# Mutating a nanobody against a dinitrogenase cofactor biosynthesis protein

The starting design was a 115-residue nanobody (VHH) that could not be placed on its target with any confidence. That target was a dinitrogenase iron-molybdenum cofactor biosynthesis domain-containing protein from unclassified Bacteroidota, possibly just one domain of it. All structures and effects on binding described here were computed, not measured.

Target sequence: MSIIGITTTLNNIEKGYVDLSFGRCEYFLILNTEKTSFEFYENIYKKNKDNAGIDSIEFLKQKGVDMIITGNIGSKVMECIDRYKIRLIIAKENNLKLDNIIKKLKLN

Starting nanobody: EVQLVESGGGLVQTGDSLRLSCAASGSIDDMFLSAWFRQAPGKQRELVARVLGESSISYADFAKVRFTISRDTAKQTVYLQMSSLRPEDTAVYYCAVVDLRSSYWGQGTQVTVSS

Predicted starting complex, target first:
Amino acid sequence: MSIIGITTTLNNIEKGYVDLSFGRCEYFLILNTEKTSFEFYENIYKKNKDNAGIDSIEFLKQKGVDMIITGNIGSKVMECIDRYKIRLIIAKENNLKLDNIIKKLKLN
Amino acid sequence: EVQLVESGGGLVQTGDSLRLSCAASGSIDDMFLSAWFRQAPGKQRELVARVLGESSISYADFAKVRFTISRDTAKQTVYLQMSSLRPEDTAVYYCAVVDLRSSYWGQGTQVTVSS
């Protein structure tokens, strides 16, 4: 079972995109691939002066996330990802739509 | 332009092992999902095994004990190690790879298991 955390621009599957900023993204999408369920959370850390990325990774860890789809990741967050054994998928483009990613995860 | 090419199929006997390979002919950025499917004559295509990311692996019930999916990201290659083959494993085996932009499918490799 995988629980995927995606950093997103909007809390809307049909209109949202992957947000390339990990710690300062607008929302987190938590997707449970076994239950085909999802939930959005506002990123309350995005305006923190310091440690936005660290607080974000701790939040995702507490949600049971074991795979992250995002963009820019700092070295301190990368160390946490390694320690937590979370899989990281790096998006290189800012035009990746959430509904397309979810469709790909189903493999038709 | 990426193409997937399966290889390693063939005719084998019950109890044999066989390793299927699926190699990409172009660059795939991040292979976040890799899978093997099979389709026996007259049947619907069915999932055999999948890898999500690097380590989230799931198998169909018939494959859990006897088959192992793996991959070599440096070679952009996905493998299916099949052990203790049975006649009911006879099928065309297809690989699929998904990155964030596209889904790629191979054309299939035949596996035939004789009694």
């Amino acid at each position: 079972m995988s629980i995927i955390g995606i950093t997103t621009t909007l809390n809307n599957i049909e209109k949202g995109y992957v947000d390339l900023s990990f710690g300062r993204c607008e929302y987190f999408l938590i997707l449970n691939t076994e239950k085909t369920s999802f939930e959005f959370y506002e990123n309350i850390y995005k305006k923190n002066k310091d440690n936005a990325g660290i607080d974000s990774i701790e939040f995702l860890k507490q949600k049971g996330v074991d795979m992250i789809i995002t963009g820019n990741i700092g070295s301190k967050v990368m160390e946490c990802i390694d320690r937590y054994k979370i899989r990281l998928i790096i998006a290189k483009e800012n035009n990746l739509k959430l509904d397309n990613i979810i469709k790909k995860l189903k493999l038709n | 332009e990426v193409q997937l090419v399966e290889s390693g199929g063939g005719l084998v006997q019950t109890g044999d092992s066989l390793r299927l390979s699926c190699a990409a002919s172009g660059s795939i950025d991040d292979m976040f999902l890799s899978a093997w499917f099979r389709q026996a004559p007259g049947k619907q295509r069915e999932l055999v095994a999948r890898v999500l990311g690097e380590s989230s692996i799931s198998y169909a019930d018939f494959a859990k004990v006897r088959f192992t999916i793996s991959r070599d990201t440096a070679k952009q290659t996905v493998y299916l190690q099949m052990s203790s083959l049975r006649p009911e494993d006879t099928a065309v085996y297809y690989c699929a790879v998904v990155d964030l932009r596209s889904s790629y499918w191979g054309q299939g490799t035949q596996v035939t298991v004789s009694s």

Numbering runs sequentially along each chain, not by an antibody scheme. Each mutant was made from, and compared with, the best design so far, the incumbent.

## Glu54 to Asp, Leu100 to Val

The first mutant shortened two nanobody side chains, with aspartate in place of Glu54 in CDR2 and valine in place of Leu100 in CDR3. Neither original had a defined partner. Predicted affinity decreased, and there was no reliable pose to show why.

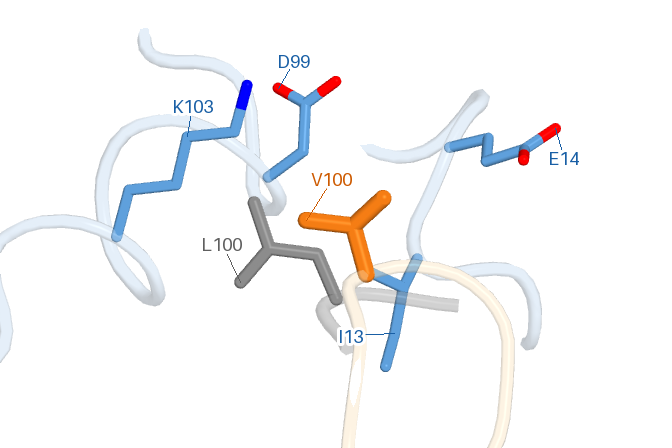
Valine (orange) in place of Leu100 (gray) near target Ile13, Glu14 and Lys103 (blue), with the old binder laid onto the new pose. In every panel, a dashed line is a polar contact in that particular model; the text goes by what most predictions agree on, which may be fewer bonds.

## Arg50 to Met, Ser56 to Thr

Methionine in place of Arg50 removed a charge from the still unplaced CDR2, and threonine in place of Ser56 added a methyl group. The pair was predicted to be harmful, and the nanobody's position remained uncertain.

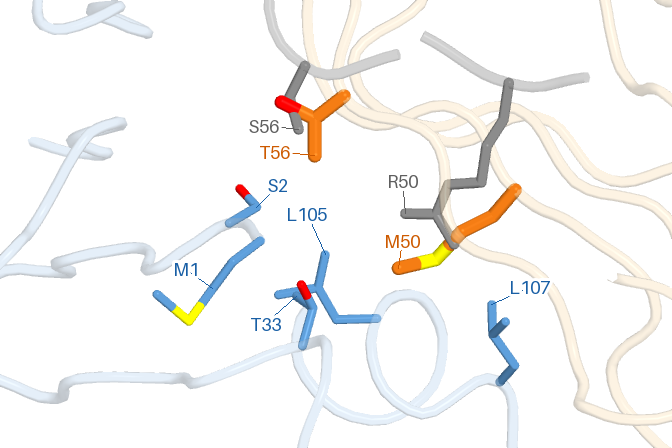
Methionine at 50 and threonine at 56, with target Met1, Thr33 and Leu105.

## Val98 to Glu, Asp99 to Tyr

In CDR3, which had no established contacts, glutamate in place of Val98 and tyrosine in place of Asp99 shifted a negative charge and added a ring. Computed binding went down, again without an interpretable interface.

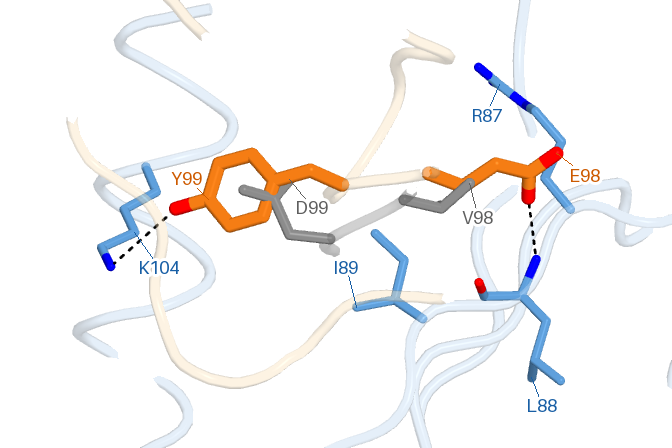
Glutamate at 98 and tyrosine at 99 near target Arg87, Ile89 and Lys104, with the old binder superimposed.

## Ser56 to Phe, Ser102 to Gly

Two serines without known partners changed next, with phenylalanine in place of Ser56 in CDR2 and glycine in place of Ser102 in CDR3. This was expected to reduce affinity, and no settled orientation emerged.

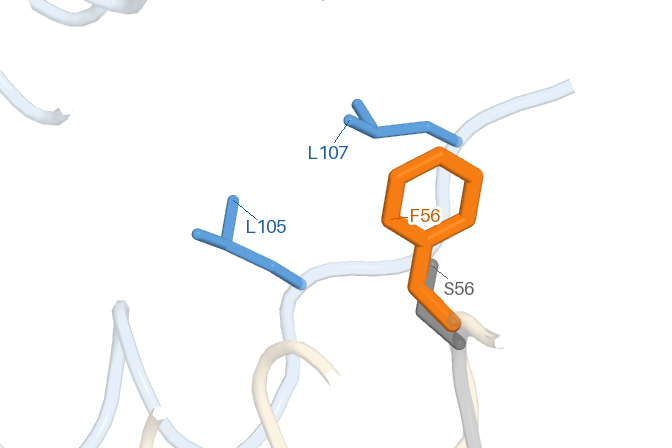
Phenylalanine at 56 near target Leu105 and Leu107, with the old binder superimposed.

## Phe32 to Ala, Leu52 to Met

Alanine in place of Phe32 stripped a ring from CDR1, while methionine in place of Leu52 gave CDR2 a more flexible side chain. The mutations were predicted to be damaging. Contacts could not be assigned before or after.

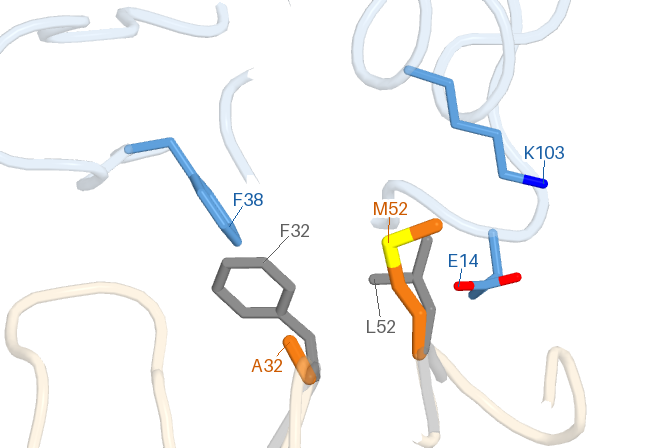
Alanine at 32 and methionine at 52 near target Glu14, Phe38 and Lys103, with the old binder overlaid.

## Glu54 to Asp, Arg101 to Glu

Aspartate in place of Glu54 returned, now with glutamate in place of Arg101, a charge reversal in CDR3. Predicted affinity fell and the pose stayed unresolved, so the starting design remained the incumbent.

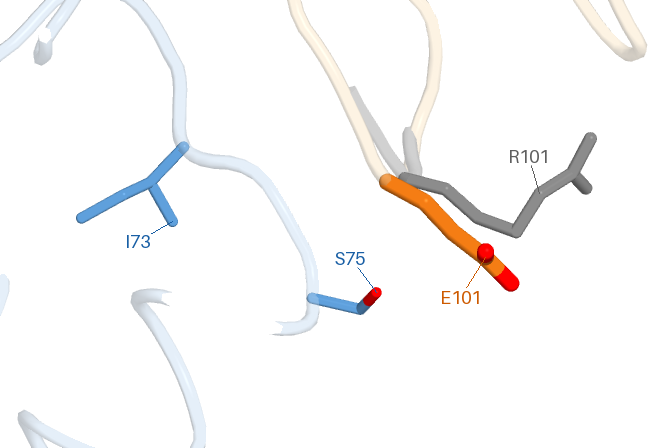
Glutamate at 101 near target Ile73 and Ser75, with the old binder overlaid.

## Phe32 to Ile, Glu54 to Gly

This mutant carried isoleucine in place of Phe32 in CDR1 and glycine in place of Glu54 in CDR2, both positions still without assignable contacts. Computed binding went up, and the mutant became the incumbent.

The nanobody now had a definite pose. Its Ile32 lay against the target's Met67, Ile89 and Leu105, while Gly54 grazed target Arg87. An aliphatic side chain plausibly suited that hydrophobic patch, and losing the glutamate may have let CDR2 approach, but the two contributions could not be separated.

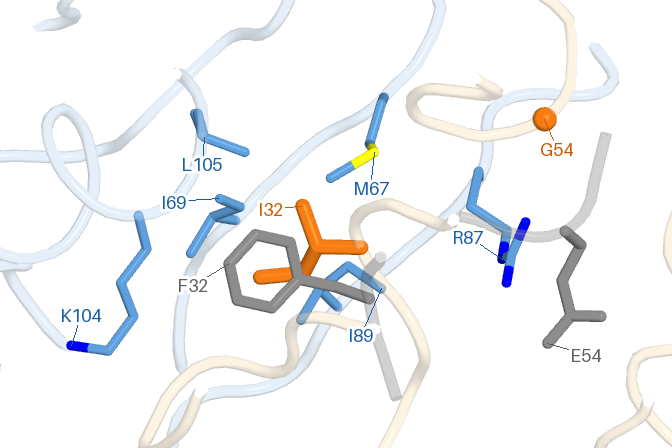
Isoleucine at 32 and glycine at 54, with target Met67, Arg87, Ile89 and Leu105.

## Asp30 to Gly, Arg101 to Tyr

Glycine went in place of Asp30, a CDR1 residue resting on target Ile89, and tyrosine in place of Arg101, which only brushed target Lys104. Predicted affinity increased greatly, and both mutations were kept.

Tyr101 packed against the target's Leu96 and hydrogen-bonded to its Lys92 backbone, while Gly30 scarcely reached Ile89. The nanobody's Ile32 traded target Met67 for Ile69, and the Gly54 backbone bonded to target Ser2. Target Arg87 lost backbone hydrogen bonds from nanobody Met31 and Gly53 but met framework Arg71. The gain may have come from the new aromatic contact, from taking a carboxylate off a hydrophobic surface, or both.

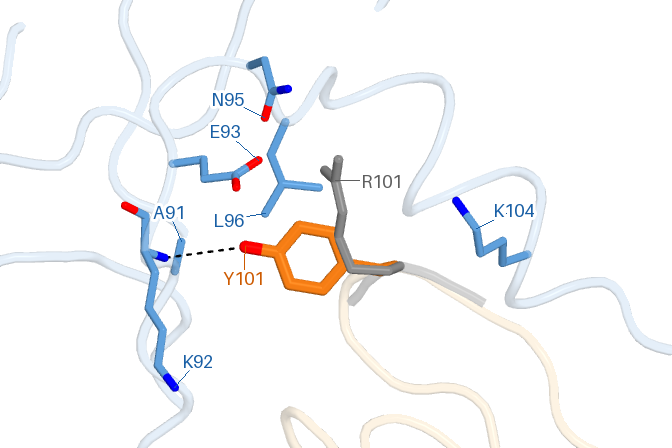
Tyrosine in place of Arg101, with target Lys92, Leu96 and Lys104.

## Leu52 to Ile, Ser55 to Asp

CDR2 received isoleucine in place of Leu52 and aspartate in place of Ser55. The leucine had touched target Thr33 and Leu105, and the serine had hydrogen-bonded to target Asp66 and the Met1 backbone. The pair was predicted to be advantageous and was carried forward.

Asp55 exchanged those hydrogen bonds for a salt bridge with target Arg87. Ile52 retained only the Thr33 contact, and nanobody Ser56 settled against target Met1. The charge pairing seemed the likeliest benefit, although it was not tested alone.

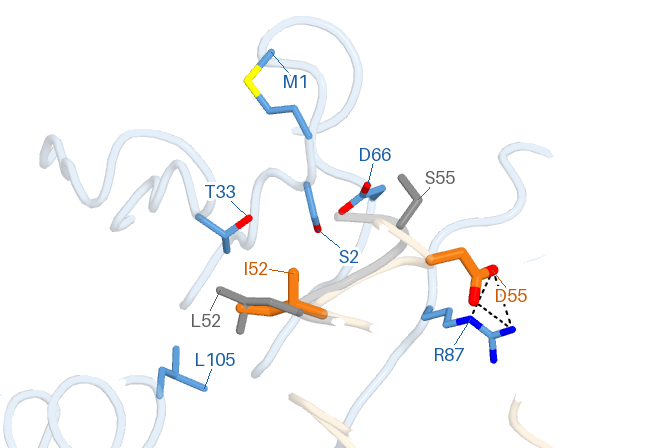
Isoleucine at 52 and aspartate at 55, with target Met1, Thr33, Asp66 and Arg87.

## Asp29 to Leu, Ser103 to Val

Leucine in place of Asp29 and valine in place of Ser103 made two peripheral positions hydrophobic. Asp29 in CDR1 had skimmed target Ile89, and Ser103 in CDR3 had just reached target Lys104 and Leu107. The mutations were predicted to be tolerated, with essentially no change, and the incumbent stayed.

Leu29 remained marginal. Val103 packed against both of the serine's neighbours and Tyr101 picked up target Asn95, but nanobody Leu33 and Val98 lost target Leu107. Gains and losses may have cancelled.

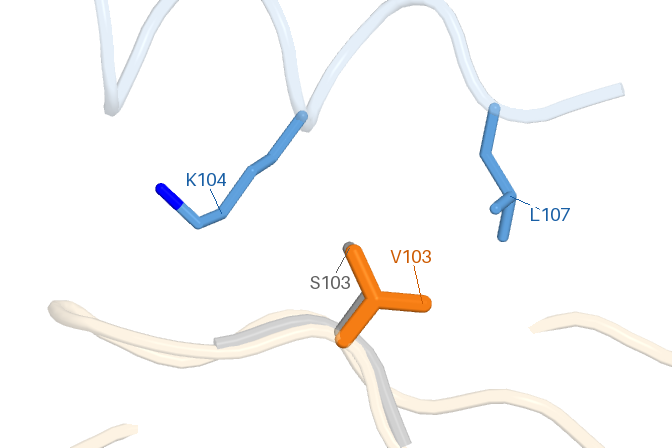
Valine in place of Ser103, with target Lys104 and Leu107.

## Gly54 to Phe, Leu100 to Ile

Next came phenylalanine in place of Gly54, whose backbone bonded to target Ser2 and Asp66, and isoleucine in place of Leu100, which sat among target Ile69, Ile89, Ala91 and Leu96. Computed binding dropped sharply.

Ile100 kept the same partners. Phe54 leaned on target Arg87 but lost the Asp66 bond, and nanobody Asp55 gave up its salt bridge and lay near that same target carboxylate. Ile32 also left target Ile69. This suggested that bulk at 54 had disturbed CDR2, though a cost from the isoleucine could not be excluded.

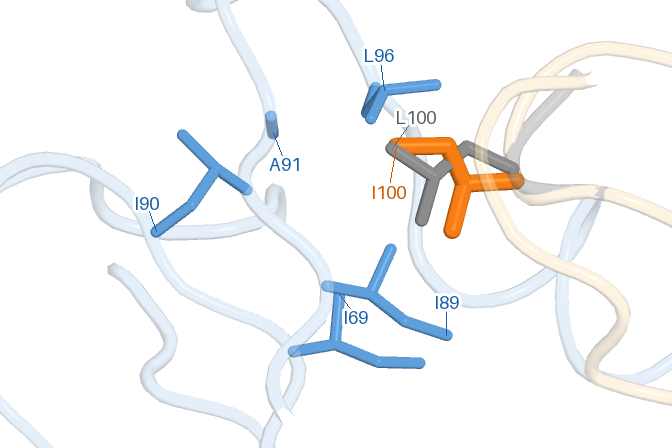
Isoleucine in place of Leu100, with target Ile69, Ile89, Ala91 and Leu96.

## Gly54 to Arg, Tyr101 to Phe

Arginine in place of Gly54 was paired with phenylalanine in place of Tyr101. In the incumbent, that tyrosine covered target Leu96 and bonded through its backbone to target Lys104. The combination was expected to reduce affinity severely.

Phe101 preserved both contacts and added target Glu93. Arg54 formed a salt bridge with the target's Asp66 and a hydrogen bond to its Lys85 backbone. Yet nanobody Asp55 again lost target Arg87 and sat close to Asp66, so the new bonds probably came at the expense of a better loop arrangement.

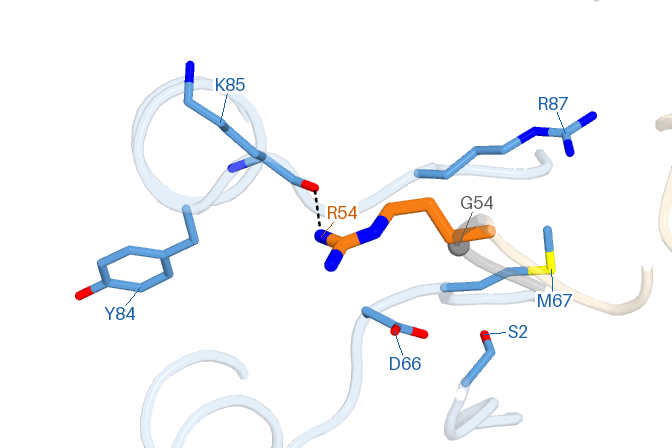
Arginine in place of Gly54, with target Ser2, Asp66, Lys85 and Arg87.

## Gly53 to Asn, Ser103 to His

This mutant had asparagine in place of Gly53, which lay lightly against target Ser2, Ile4, Met67 and Arg87, and histidine in place of the peripheral Ser103. It was predicted to be very damaging.

His103 made little contact, whereas Asn53 hydrogen-bonded to target Asp66 and Arg87 and packed against Met67. Its neighbour Gly54, however, lost its backbone bonds, and Asp55 approached the like charge of target Asp66. A side chain at 53 seemed to displace the adjoining backbone.

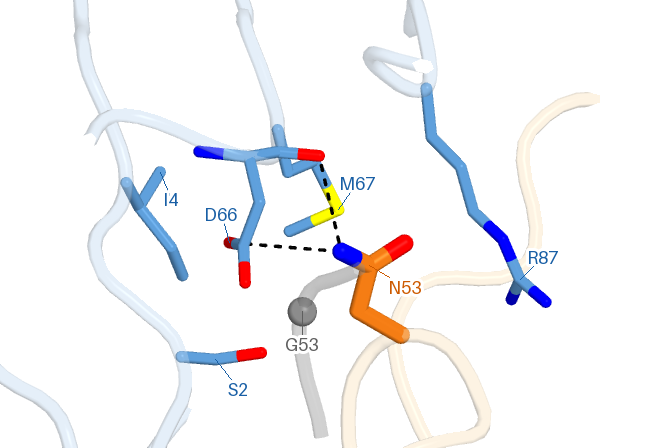
Asparagine in place of Gly53, with target Asp66, Met67 and Arg87.

## Ile32 to Glu, Gly54 to Ser

Glutamate in place of Ile32 put a charge where the nanobody met target Ile69 and Leu105, and serine in place of Gly54 added a small side chain beside target Ser2 and Asp66. Predicted affinity decreased steeply, and the pose became unreliable. Burying a carboxylate among hydrocarbons is costly and was a likely cause, though the serine may have contributed.

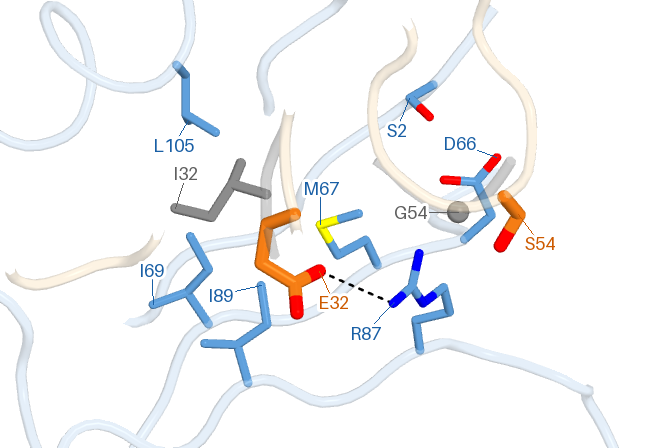
Glutamate at 32 and serine at 54, with target Ser2, Asp66, Ile69 and Leu105.

## Ile32 to Trp, Ile52 to His

Rings replaced two isoleucines: tryptophan in place of Ile32, on the target's hydrophobic patch, and histidine in place of Ile52, against target Thr33. Computed binding went far down. No dependable pose remained, so crowding by the tryptophan could only be a guess.

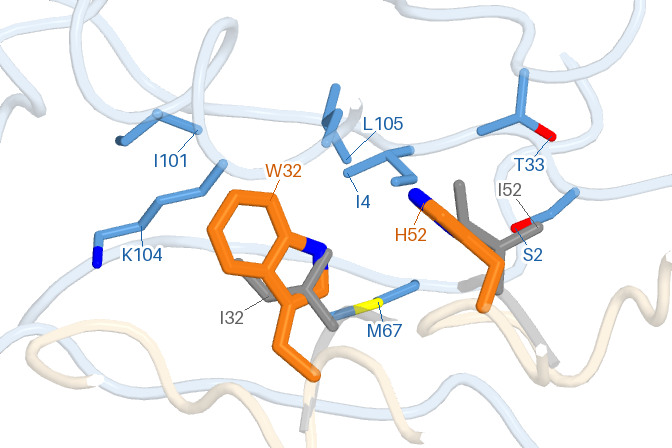
Tryptophan at 32 and histidine at 52, with target Thr33, Met67 and Leu105.

## Ile32 to Phe, Ser102 to Ala

Phenylalanine in place of Ile32 restored the starting residue beside target Ile69 and Leu105, and alanine in place of Ser102 altered a glancing contact with target Lys104. Together they were predicted to be highly harmful.

Ala102 stayed marginal. Phe32 lost target Ile69 but spread across the target's Met67, Ile89, Ile101, Lys104 and Leu105, and nanobody Asp29 gained a salt bridge to target Lys92. These contacts did not readily explain the result, although Gly54 losing its bond to target Asp66 hinted that the ring had shifted CDR2.

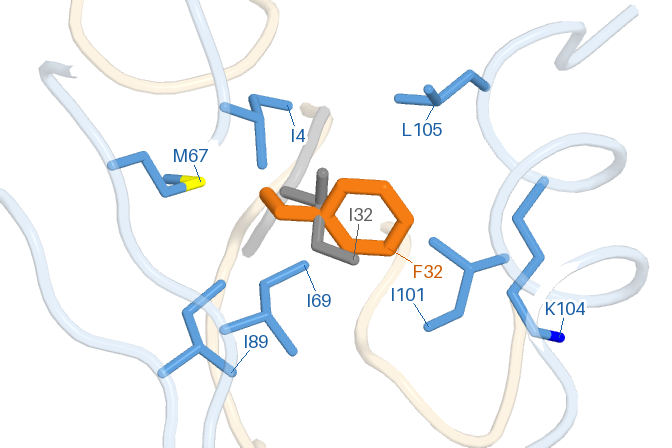
Phenylalanine in place of Ile32, with target Met67, Ile69, Ile89 and Leu105.

## Gly53 to Asp, Leu100 to Phe

Aspartate went in place of Gly53, near target Ile4 and Met67, and phenylalanine in place of Leu100, nestled by target Ile69 and Leu96. This was expected to reduce affinity greatly, and the nanobody could no longer be placed with confidence. Either larger side chain might have outgrown the available space.

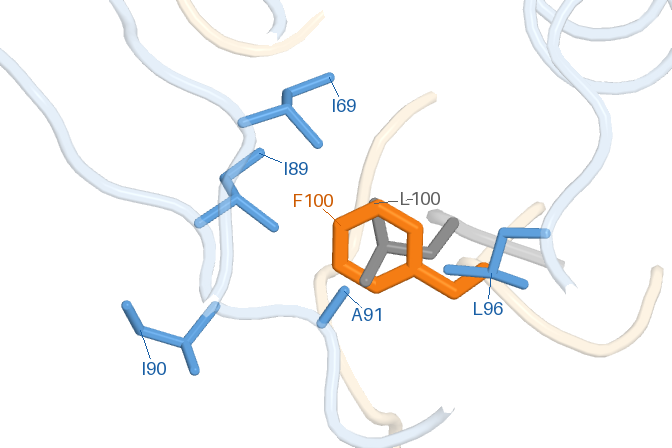
Phenylalanine in place of Leu100, with target Ile69, Ile89, Ala91 and Leu96.

## Gly30 to Phe, Ser102 to Asp

Phenylalanine in place of Gly30 and aspartate in place of Ser102 changed residues that had only grazed target Ile89 and Lys104, respectively. There was a large decrease in predicted affinity.

Asp102 formed no salt bridge with the lysine. Phe30 lay on target Arg87 and Ile89, while nanobody Ile32, Gly54 and Asp55 lost their respective links to target Ile69, Asp66 and Arg87. The ring may have acted as a wedge.

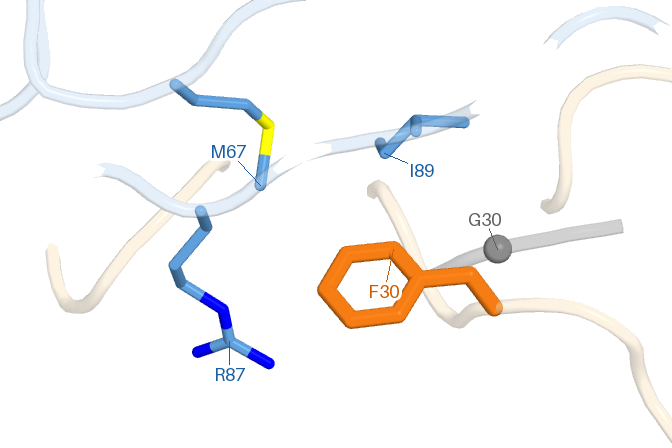
Phenylalanine in place of Gly30, with target Met67, Arg87 and Ile89.

## Ile32 to Leu, Ser103 to Pro

Leucine in place of Ile32 moved a methyl branch over target Ile69 and Leu105, and proline in place of Ser103 constrained CDR3 near target Lys104 and Leu107. Computed binding went down, and neither mutation was kept.

Leu32 held its partners and added target Ile89, while Pro103 made no lasting contact. Framework Phe37 lost target Leu107, and Gly54 lost its bond to target Asp66. Either the altered branching or the stiffer backbone could have been responsible.

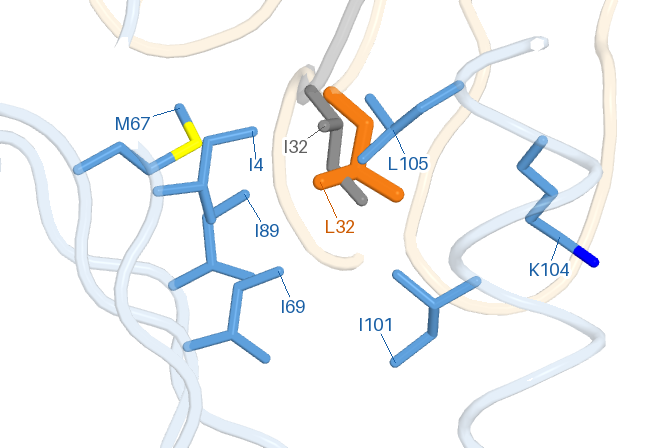
Leucine in place of Ile32, with target Ile69, Ile89 and Leu105.

## The final design and what the target wants

The best design carried glycine in place of Asp30, isoleucine in place of both Phe32 and Leu52, glycine in place of Glu54, aspartate in place of Ser55 and tyrosine in place of Arg101. Its predicted affinity was far above that of the start, and its interface was confidently modelled.

Final nanobody: EVQLVESGGGLVQTGDSLRLSCAASGSIDGMILSAWFRQAPGKQRELVARVIGGDSISYADFAKVRFTISRDTAKQTVYLQMSSLRPEDTAVYYCAVVDLYSSYWGQGTQVTVSS

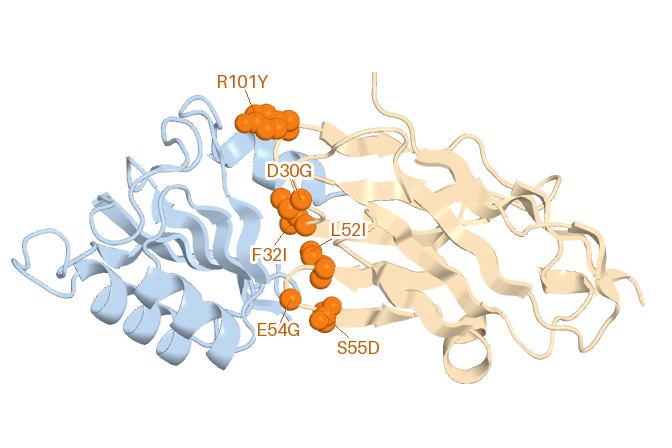
The final complex, with the target pale blue, the nanobody pale orange and side chains that differ from the start as orange spheres.

The predictions favored covering the target's hydrophobic face with medium-sized aliphatic side chains: Ile32 on target Ile69 and Leu105, and Leu100 among target Ile69, Ile89, Ala91 and Leu96. An aromatic residue at 101, tyrosine here, added cover over target Leu96. Nanobody Leu33 and Val98, with framework Phe37 and Trp105, surrounded target Leu107.

At the polar edge, the predictions favored glycines at 53 and 54, with the Gly54 backbone bonding to target Ser2 and Asp66, and an acidic residue at 55 facing target Arg87. Nanobody Ile52 and Ser56 flanked these, against target Thr33 and Met1.

Because mutations came in pairs, these individual preferences remain inferences. The computed outcomes argued against charge or rings at 32, bulk at 30 or 100, and side chains at 53 or 54. Extra contacts brought no predicted benefit when they cost CDR2 its backbone bonds or its salt bridge.